Researcher: The target is a DUF6894 domain-containing protein from an unclassified Bradyrhizobium.

Target sequence: MPRYYFDVREAGSLAVDEEGIELLDIEAAQEAAARSLVDMARDALRRNSGDSTPHNLAIEVRDVAGPLLQAKFTVAADRPIR

Starting antibody Fv, numbered sequentially along each chain: VH: QVQLQESGPGLVKPSETLSLTCTVSGGSIRSPLRSWGWIRQPPGKGLEWIGSILSSGSANYNPSLKSRVTISVDTSKNQFSLKMNSMTAADTAVYYCARGGGFFGSSSDYGHPASFDYWGQGTLVTVSS VL: QSALTQPPSVSGAPGQRVAISCTGSSANIGAGYSVHWYQQLPRTAPKLLIYGNSRRASGVPDRFSGSQSGTSASLVITGLQPEDEADYFCQSYDSSLSAAVFGTGTKVTVL

Modelled complex:
Amino acid sequence: MPRYYFDVREAGSLAVDEEGIELLDIEAAQEAAARSLVDMARDALRRNSGDSTPHNLAIEVRDVAGPLLQAKFTVAADRPIR
Amino acid sequence: QVQLQESGPGLVKPSETLSLTCTVSGGSIRSPLRSWGWIRQPPGKGLEWIGSILSSGSANYNPSLKSRVTISVDTSKNQFSLKMNSMTAADTAVYYCARGGGFFGSSSDYGHPASFDYWGQGTLVTVSS
Amino acid sequence: QSALTQPPSVSGAPGQRVAISCTGSSANIGAGYSVHWYQQLPRTAPKLLIYGNSRRASGVPDRFSGSQSGTSASLVITGLQPEDEADYFCQSYDSSLSAAVFGTGTKVTVL
């Protein structure tokens, strides 16, 4: 099985995954990134418990040949007009 | 290069609560697709999975122990911990922390539960009056 | 009551072949959950030996091999060495127990 690497970007900082994990294919890697991102976002919101949410939380997936995809968590809030 | 180290008291009185901490070094507890587990081994006996936790705080427990076990994670300290209530002599064991795969329900079996690839050296906990 | 059953002990002379069975059920190995194997030397923590039924962990000699068929798995050690004297545990997941489950353990004795 191919080995995929899951680098974590949070608030401009990058934590590089030097170990990786073997997964069946790129679809499995995409699902793993998406699920991990949801868990990390929930944890970040729990720590912040106020009206503040994490910014620029992402997982950047690559293999031995290079970057493959990116999963991003973004919160946008539109203020109501009056 | 990931290393795990258990810490906590080695002696607990009957009916009291065990509290252990595992410190992770050489890697991040926030690493994706990793879970953080507790396994115990009574002297001269086999291994029993207690439970595992994701950095999100999402935990899964052995149903036979679930009523008295809590696992928690502190990502700022790169640590996770075990609390086990109502200890008895039957709970005397070596307690290990270990790194496993995530519980994310991937399409492959290595996502549920993965092997435990890094283990702490273990800490003996004796329950004695 | 164990979800995964192993023989309590097996033995062999140096250079011989030994096999350790791990017998499960339709709720674990038979449901397609992988089997992993651990070596535990005296007074040490378990060490991952085989994962994903048959893949050797880093640094594990090729005389160790794993396989799975039906509801059972097997660890085979060829060319048995004195340092292989240890306890061996299989591990899988059991859907009916909603738990990771370890085998009963097998002591390998080198004669």

Modeller: All structures and outcomes here are computed predictions, untested by experiment.

Researcher: Would the H:Leu33→Pro, H:Arg34→Tyr, H:Gly105→Ser variant bind more weakly than the starting design, or more strongly?

Modeller: More weakly, by prediction. Neither design has a reliable placement on the target, so contacts cannot explain these CDR-H1 and CDR-H3 changes. The starting design remains the template, our best so far.

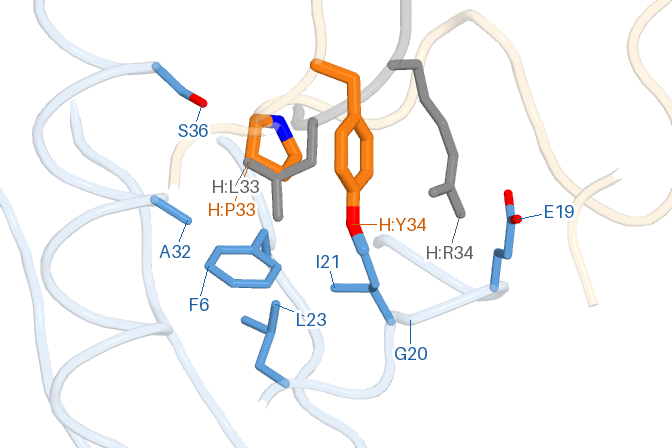
H:Leu33→Pro and H:Arg34→Tyr near target Phe6, Glu19 and Ile21, with old side chains gray, new ones orange and target residues blue. These views use one predicted model apiece and draw its polar contacts as dashes; the text follows the consensus of the predictions, so the two can differ.

Researcher: Are H:Ser55→Asp, H:Gly105→Ser and H:Tyr110→His harmful or helpful to the complex?

Modeller: Harmful, the prediction says, again without a trustworthy pose. Both trials so far include H:Ser105, but never alone, so it cannot be singled out.

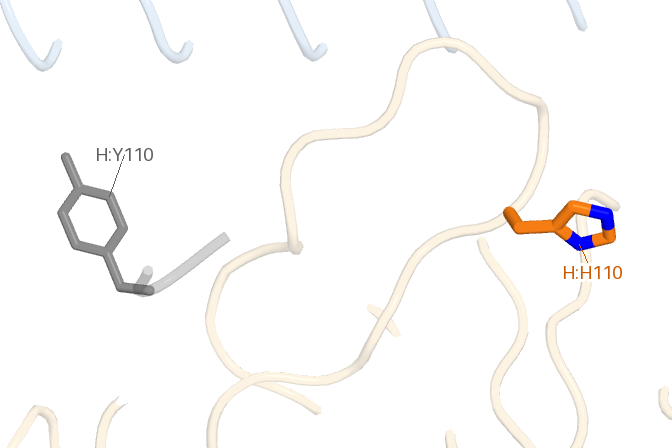
H:Tyr110→His, with no target residue close enough to draw.

Researcher: Do H:Gly57→Arg, H:Phe103→Tyr and H:Gly105→Ile compromise binding relative to the template?

Modeller: No, predicted binding matches it. A charge in CDR-H2 and more bulk in CDR-H3 leave the placement uncertain, and the template stays.

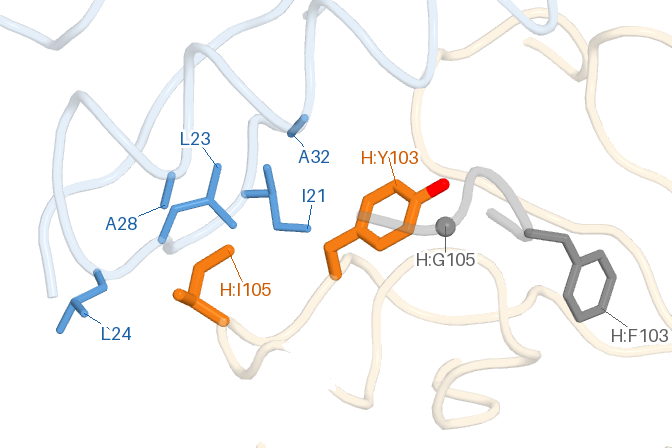
H:Phe103→Tyr and H:Gly105→Ile near target Ile21, Leu23 and Leu24.

Researcher: Do H:Phe104→Tyr and H:Gly105→Asp hurt binding?

Modeller: No, computed binding is essentially unchanged. This more polar CDR-H3 yields no dependable contacts either, and is not kept.

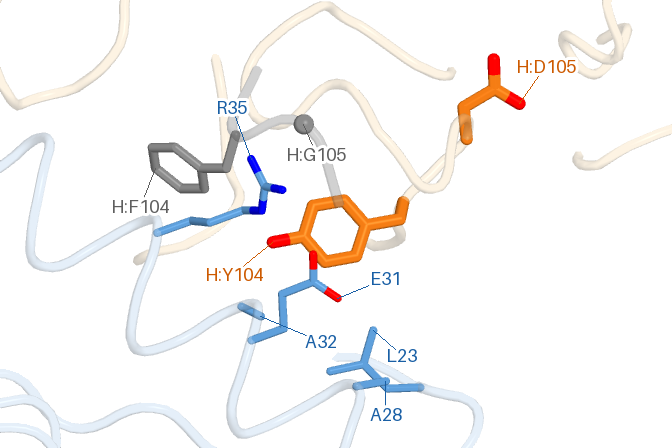
H:Phe104→Tyr and H:Gly105→Asp near target Leu23, Glu31 and Arg35.

Researcher: Are H:Ser31→Pro, H:Gly57→Arg and H:Phe103→Tyr likely to strengthen binding?

Modeller: Yes, that is the prediction, and this becomes the template. A credible pose now appears. H:Arg57 forms a salt bridge with the target's helical Asp43, though it also sits near the like-charged Arg47. H:Tyr103 lies against target Met1 and Glu22, and H:Pro31 grazes Asp17. The arginine and tyrosine brought no gain earlier alongside H:Ile105, so the proline may help by stiffening CDR-H1, but no variant isolates it.

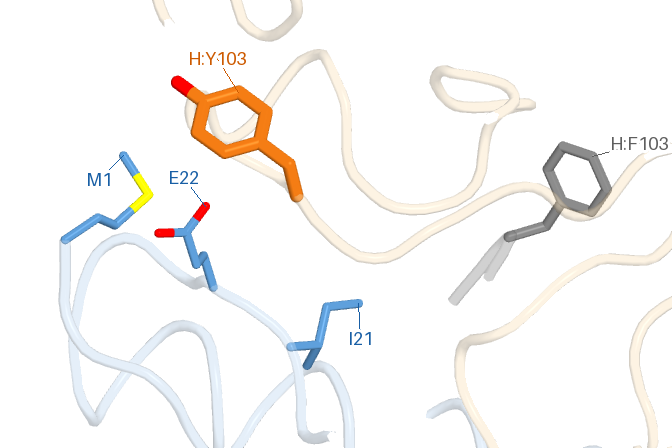
H:Phe103→Tyr near target Met1, Ile21 and Glu22.

Researcher: Characterise the effect of H:Arg34→Ser, H:Ser56→Asp and H:Tyr103→Leu.

Modeller: Very unfavourable: predicted binding suffers badly and the pose becomes unreliable. In the template, H:Arg34, although close to target Arg3, makes a salt bridge with Glu19 and a hydrogen bond to the Gly20 backbone. Serine has neither its charge nor its reach. H:Ser56 rests on target Asp39 and Met40, where aspartate would probably be repelled, and leucine removes the ring lying against Met1 and Glu22.

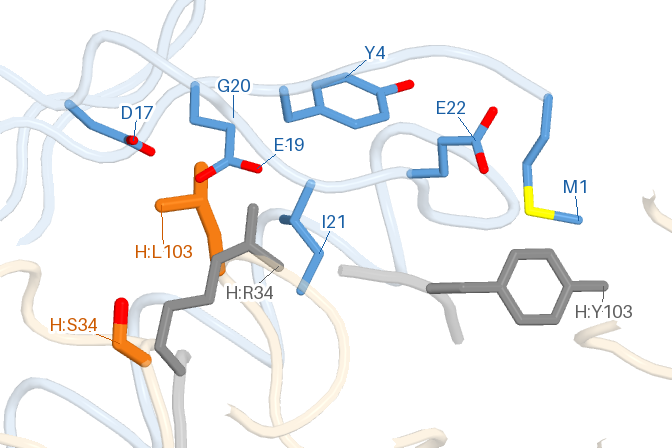
H:Tyr103→Leu and H:Arg34→Ser near target Met1, Glu19, Gly20 and Glu22.

Researcher: Would H:Phe104→Leu, H:Ser107→Ala and H:Phe116→Leu make binding weaker or stronger?

Modeller: Probably neither; the predictions are roughly equal, so the template stays. H:Phe104 covers target Ile21 and Leu23 and shares a backbone hydrogen bond with Glu22, whereas leucine only brushes Met1. Position 107 gives up a faint touch on target Leu24, and 116 has no lasting contact either way. The ring at 104 therefore seems dispensable.

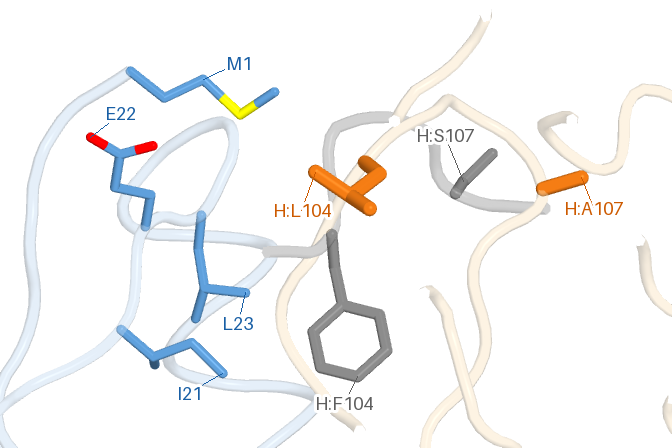
H:Phe104→Leu and H:Ser107→Ala near target Met1, Ile21 and Leu23.

Researcher: Are H:Arg30→Phe, H:Tyr110→Ser and L:Tyr51→Lys harmful or helpful?

Modeller: Harmful in the prediction, with no settled pose. H:Arg30 only skims target Glu10, but H:Tyr110 lies along the target helix at Glu31, Ala32 and Arg35, hydrogen-bonding to the Ala32 backbone. Framework residue L:Tyr51 hydrogen-bonds to target Glu22. Losing either tyrosine could be the cost.

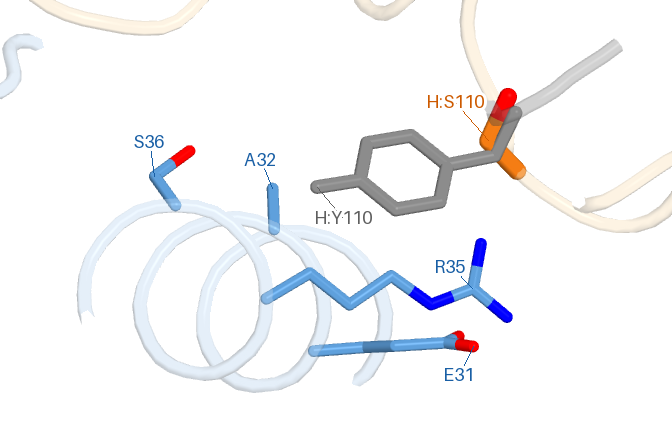
H:Tyr110→Ser near target Glu31, Ala32 and Arg35.

Researcher: Do H:Pro32→Arg, H:Tyr103→Phe and H:Gly111→Glu compromise binding?

Modeller: Yes, they are predicted to, and the placement turns uncertain. H:Pro32 sits on the target's strand residues Phe6 and Val8, a nonpolar surface that probably suits a compact ring better than a long, charged chain. Position 103 also loses its hydroxyl near target Glu22, while H:Gly111 has no regular contact to lose.

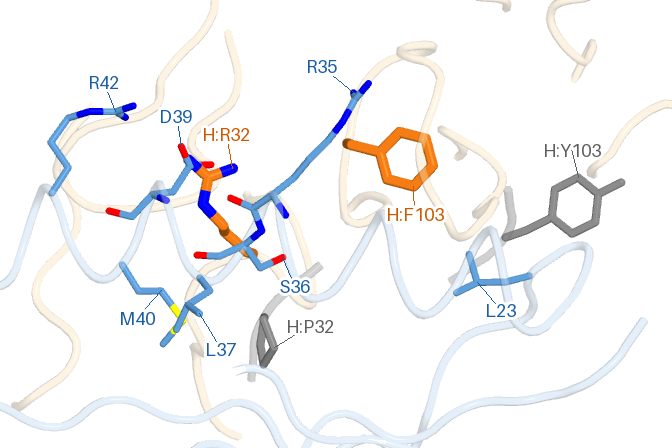
H:Pro32→Arg and H:Tyr103→Phe, overlaid near target Leu23, Arg35 and Ser36.

Researcher: Do H:Leu33→Phe and H:Gly111→Asp hurt binding?

Modeller: Yes, modelled binding drops, leaving no clear pose. H:Leu33 nestles among target Phe6, Ile21 and Ala32, where a rigid ring may fit poorly. Alternatively, CDR-H3 may need glycine's flexibility at 111, since both trials with an acid there lose ground.

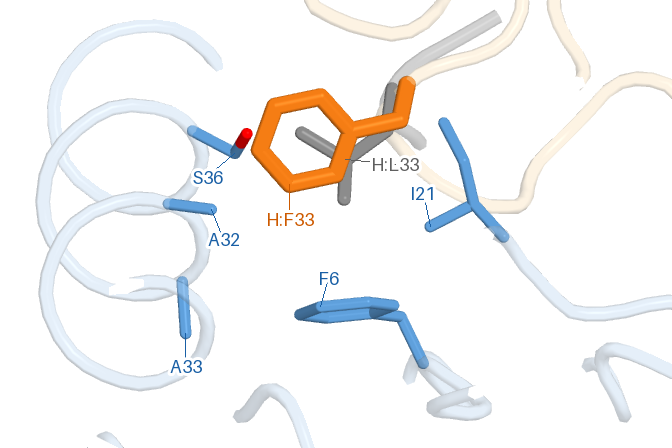
H:Leu33→Phe near target Phe6, Ile21 and Ala32.

Researcher: Are H:Pro32→Tyr and H:Ser58→Asp likely to strengthen binding?

Modeller: No, they are expected to weaken it, and the pose is in doubt. Tyrosine, like arginine, is much larger than the proline resting on target Phe6 and Val8, and constrains the backbone less. H:Ser58 lightly touches target Asp39, so aspartate there could also bring like charges together.

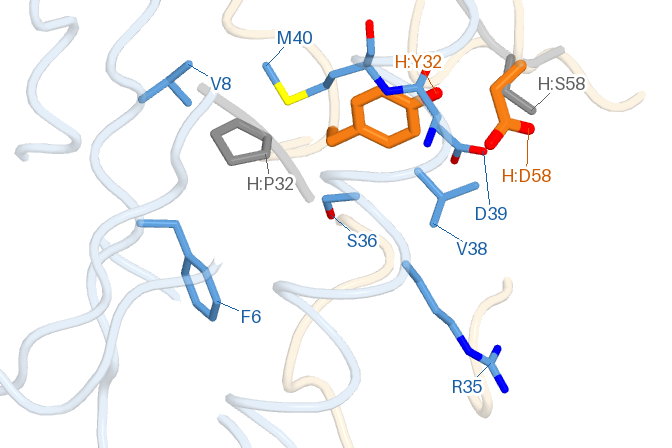
H:Pro32→Tyr and H:Ser58→Asp, overlaid near target Phe6, Val8 and Asp39.

Researcher: What is the effect of H:Ser56→Ile and H:Ser106→Gly?

Modeller: Unfavourable: computed binding suffers, with no firm placement. Isoleucine may be too bulky or too nonpolar where H:Ser56 meets target Asp39 and Met40. H:Ser106 has no persistent contact, although glycine could loosen its loop.

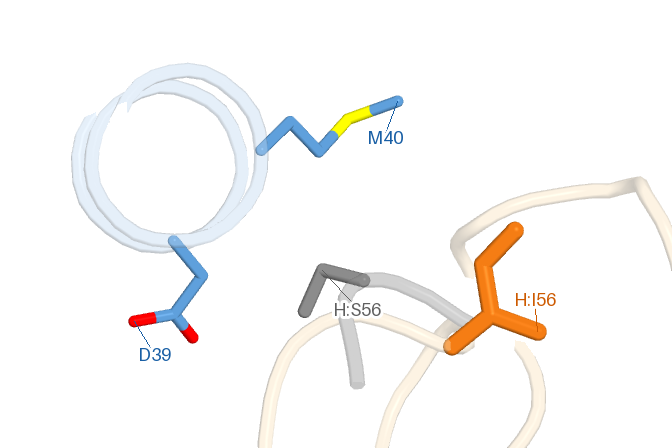
H:Ser56→Ile, overlaid near target Asp39 and Met40.

Researcher: Would the H:Leu33→Asn, H:Arg99→Phe, L:Tyr51→Trp variant bind more weakly or more strongly?

Modeller: More weakly, the model predicts, and it cannot be placed with confidence. Asparagine brings a polar amide to leucine's hydrophobic site among target Phe6, Ile21 and Ala32. Phenylalanine cannot keep the H:Arg99 salt bridge to target Glu19, and tryptophan lacks the L:Tyr51 hydroxyl for bonding to Glu22. Any of these could account for it.

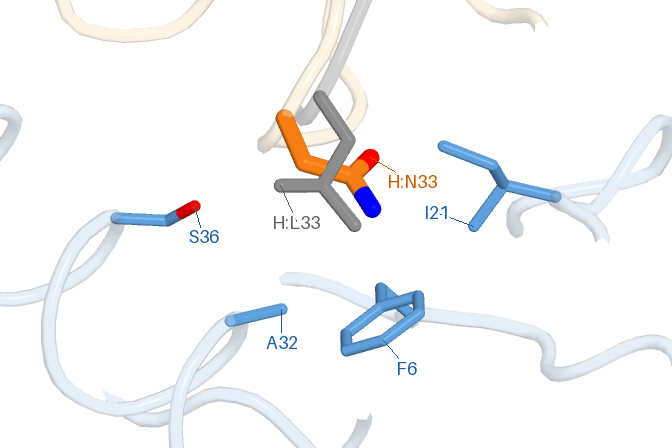
H:Leu33→Asn near target Phe6, Ile21 and Ala32.

Researcher: Are H:Arg30→Ile and H:Ser56→Thr harmful or helpful?

Modeller: Helpful, by prediction, and both enter the template. Where arginine only skims target Glu10, H:Ile30 packs against the strand residues Val8 and Ala15, plausibly burying more nonpolar surface. H:Thr56 stays on target Asp39 and Met40, adding a methyl while keeping a hydroxyl. Elsewhere, H:Arg34 switches its salt bridge from target Glu19 to Asp17, and H:Tyr110 slips off Glu31. The two changes cannot be credited separately.

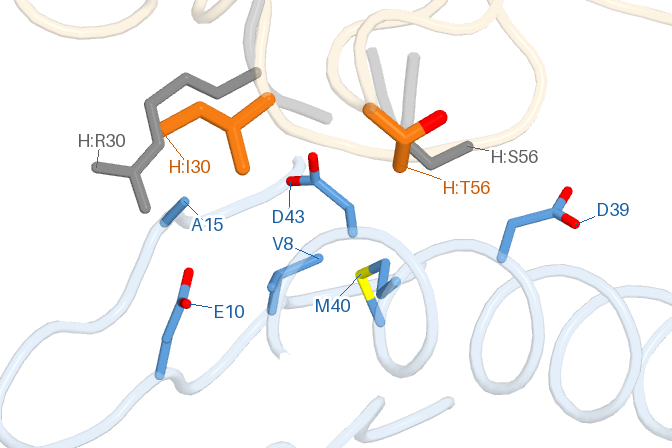
H:Ser56→Thr and H:Arg30→Ile near target Val8, Ala15, Asp39 and Met40.

Researcher: Do H:Leu33→Met, H:Phe104→Tyr and H:Tyr118→Phe compromise binding?

Modeller: Yes, predicted binding falls, though the contacts do not explain why. All three keep their target partners: Phe6, Ile21 and Ala32 for position 33, Ile21 and Leu23 for 104, and a light touch on Glu19 for 118. H:Ser58 even gains a hydrogen bond to target Asp39, while H:Arg34 returns from Asp17 to Glu19, near the positive Arg3.

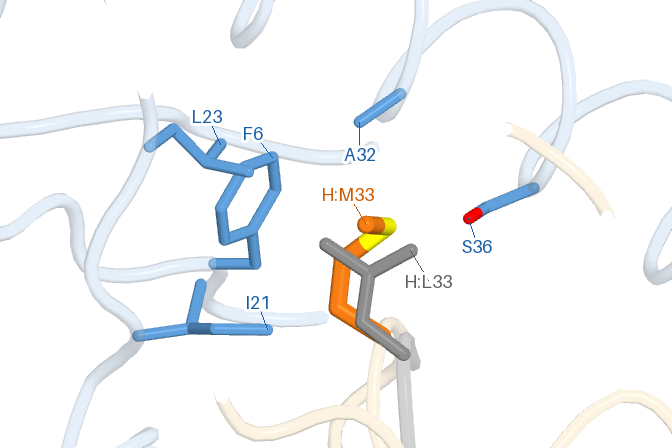
H:Leu33→Met near target Phe6, Ile21 and Ala32.

Researcher: Do H:Thr56→Ile, H:Gly102→Ser and H:Tyr103→Arg hurt binding?

Modeller: Yes, severely in the prediction, and no convincing pose remains. Isoleucine again removes the hydroxyl beside target Asp39 and Met40. In this template H:Gly102 and H:Tyr103 only graze target Ile21, so their replacements may disturb the shape of CDR-H3 or put charge beside a hydrophobic residue.

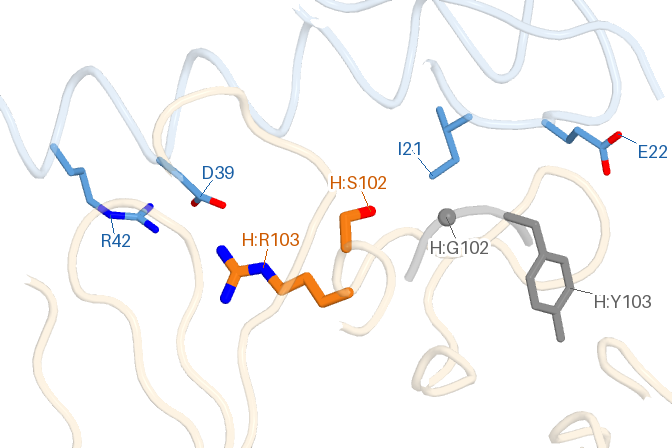
H:Tyr103→Arg and H:Gly102→Ser, overlaid near target Ile21, Glu22 and Asp39.

Researcher: Are H:Leu33→Gly, H:Thr56→Ser and H:Arg57→Gly likely to strengthen binding?

Modeller: No, they are predicted to weaken it greatly, leaving the pose unresolved. The glycines remove both the leucine among target Phe6, Ile21 and Ala32 and the salt bridge to Asp43. These are the likelier causes, since serine at 56 is compatible with the pose in an earlier template.

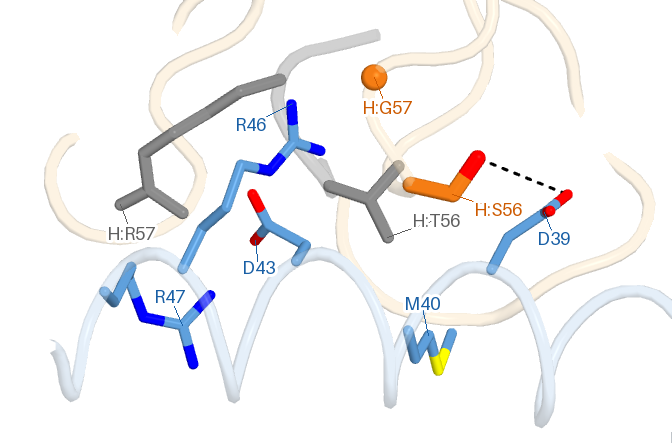
H:Thr56→Ser and H:Arg57→Gly near target Asp39, Met40 and Asp43.

Researcher: Characterise the effect of H:Gly101→Val, H:Phe104→Leu and H:Gly105→Ile.

Modeller: Very favourable: predicted binding improves greatly, and all three are kept. H:Val101 packs against target Ile21, where glycine has no stable contact. H:Leu104 gives up the ring's hold on target Ile21 and Leu23, and neither it nor H:Ile105 touches the target consistently. Each of those two appears in an earlier neutral trial, which points to the valine, although replacing two glycines may also stiffen CDR-H3.

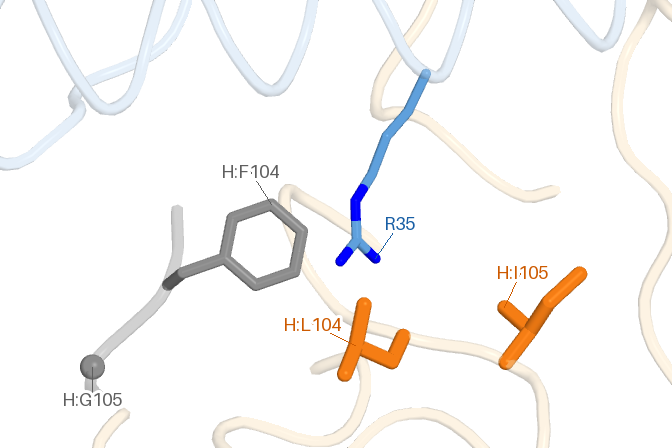
H:Phe104→Leu and H:Gly105→Ile near target Arg35.

Researcher: Which design is best overall?

Modeller: That last variant, with a confidently modelled interface and far better predicted binding than the start. It carries H:Arg30→Ile, H:Ser31→Pro, H:Ser56→Thr, H:Gly57→Arg, H:Gly101→Val, H:Phe103→Tyr, H:Phe104→Leu and H:Gly105→Ile.

Final sequence: VH: QVQLQESGPGLVKPSETLSLTCTVSGGSIIPPLRSWGWIRQPPGKGLEWIGSILSTRSANYNPSLKSRVTISVDTSKNQFSLKMNSMTAADTAVYYCARGVGYLISSSDYGHPASFDYWGQGTLVTVSS VL: QSALTQPPSVSGAPGQRVAISCTGSSANIGAGYSVHWYQQLPRTAPKLLIYGNSRRASGVPDRFSGSQSGTSASLVITGLQPEDEADYFCQSYDSSLSAAVFGTGTKVTVL

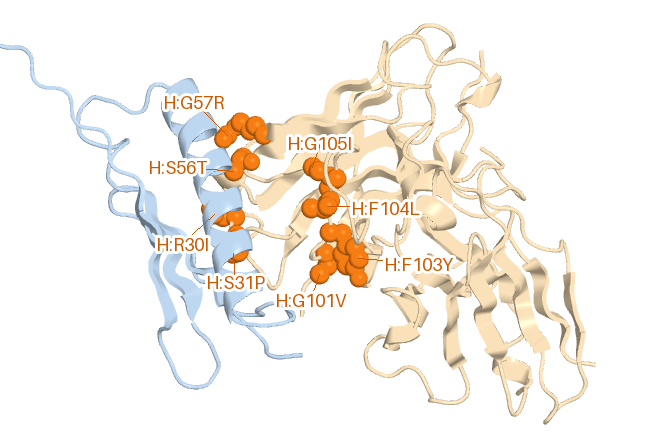
The whole final complex, with the target pale blue, the binder pale orange and side chains that differ from the start as orange spheres.

Researcher: What does this target want from a binder?

Modeller: The predictions favour compact nonpolar side chains on its hydrophobic surface. H:Ile30 covers target Val8 and Ala15, H:Pro32 meets Phe6 and Ser36, H:Leu33 sits among Phe6, Ile21, Leu23 and Ala32, and H:Val101 adds to the packing on Ile21.

Around that core, they favour positive charges and hydrogen-bond donors facing the target's acids: H:Arg34 with Asp17, H:Arg99 with Glu19, H:Arg57 with Asp43 and L:Tyr51 with Glu22. A small hydroxyl-bearing residue, H:Thr56, suits target Asp39 and Met40, while H:Pro31 rests on Asp17 and L:Arg55 on Met1.

Every trial combines changes, so the warnings are inferences. The predictions argue against large residues at H:32, replacing H:Leu33, isoleucine at H:56, acids near target Asp39, and removing the salt-bridging arginines.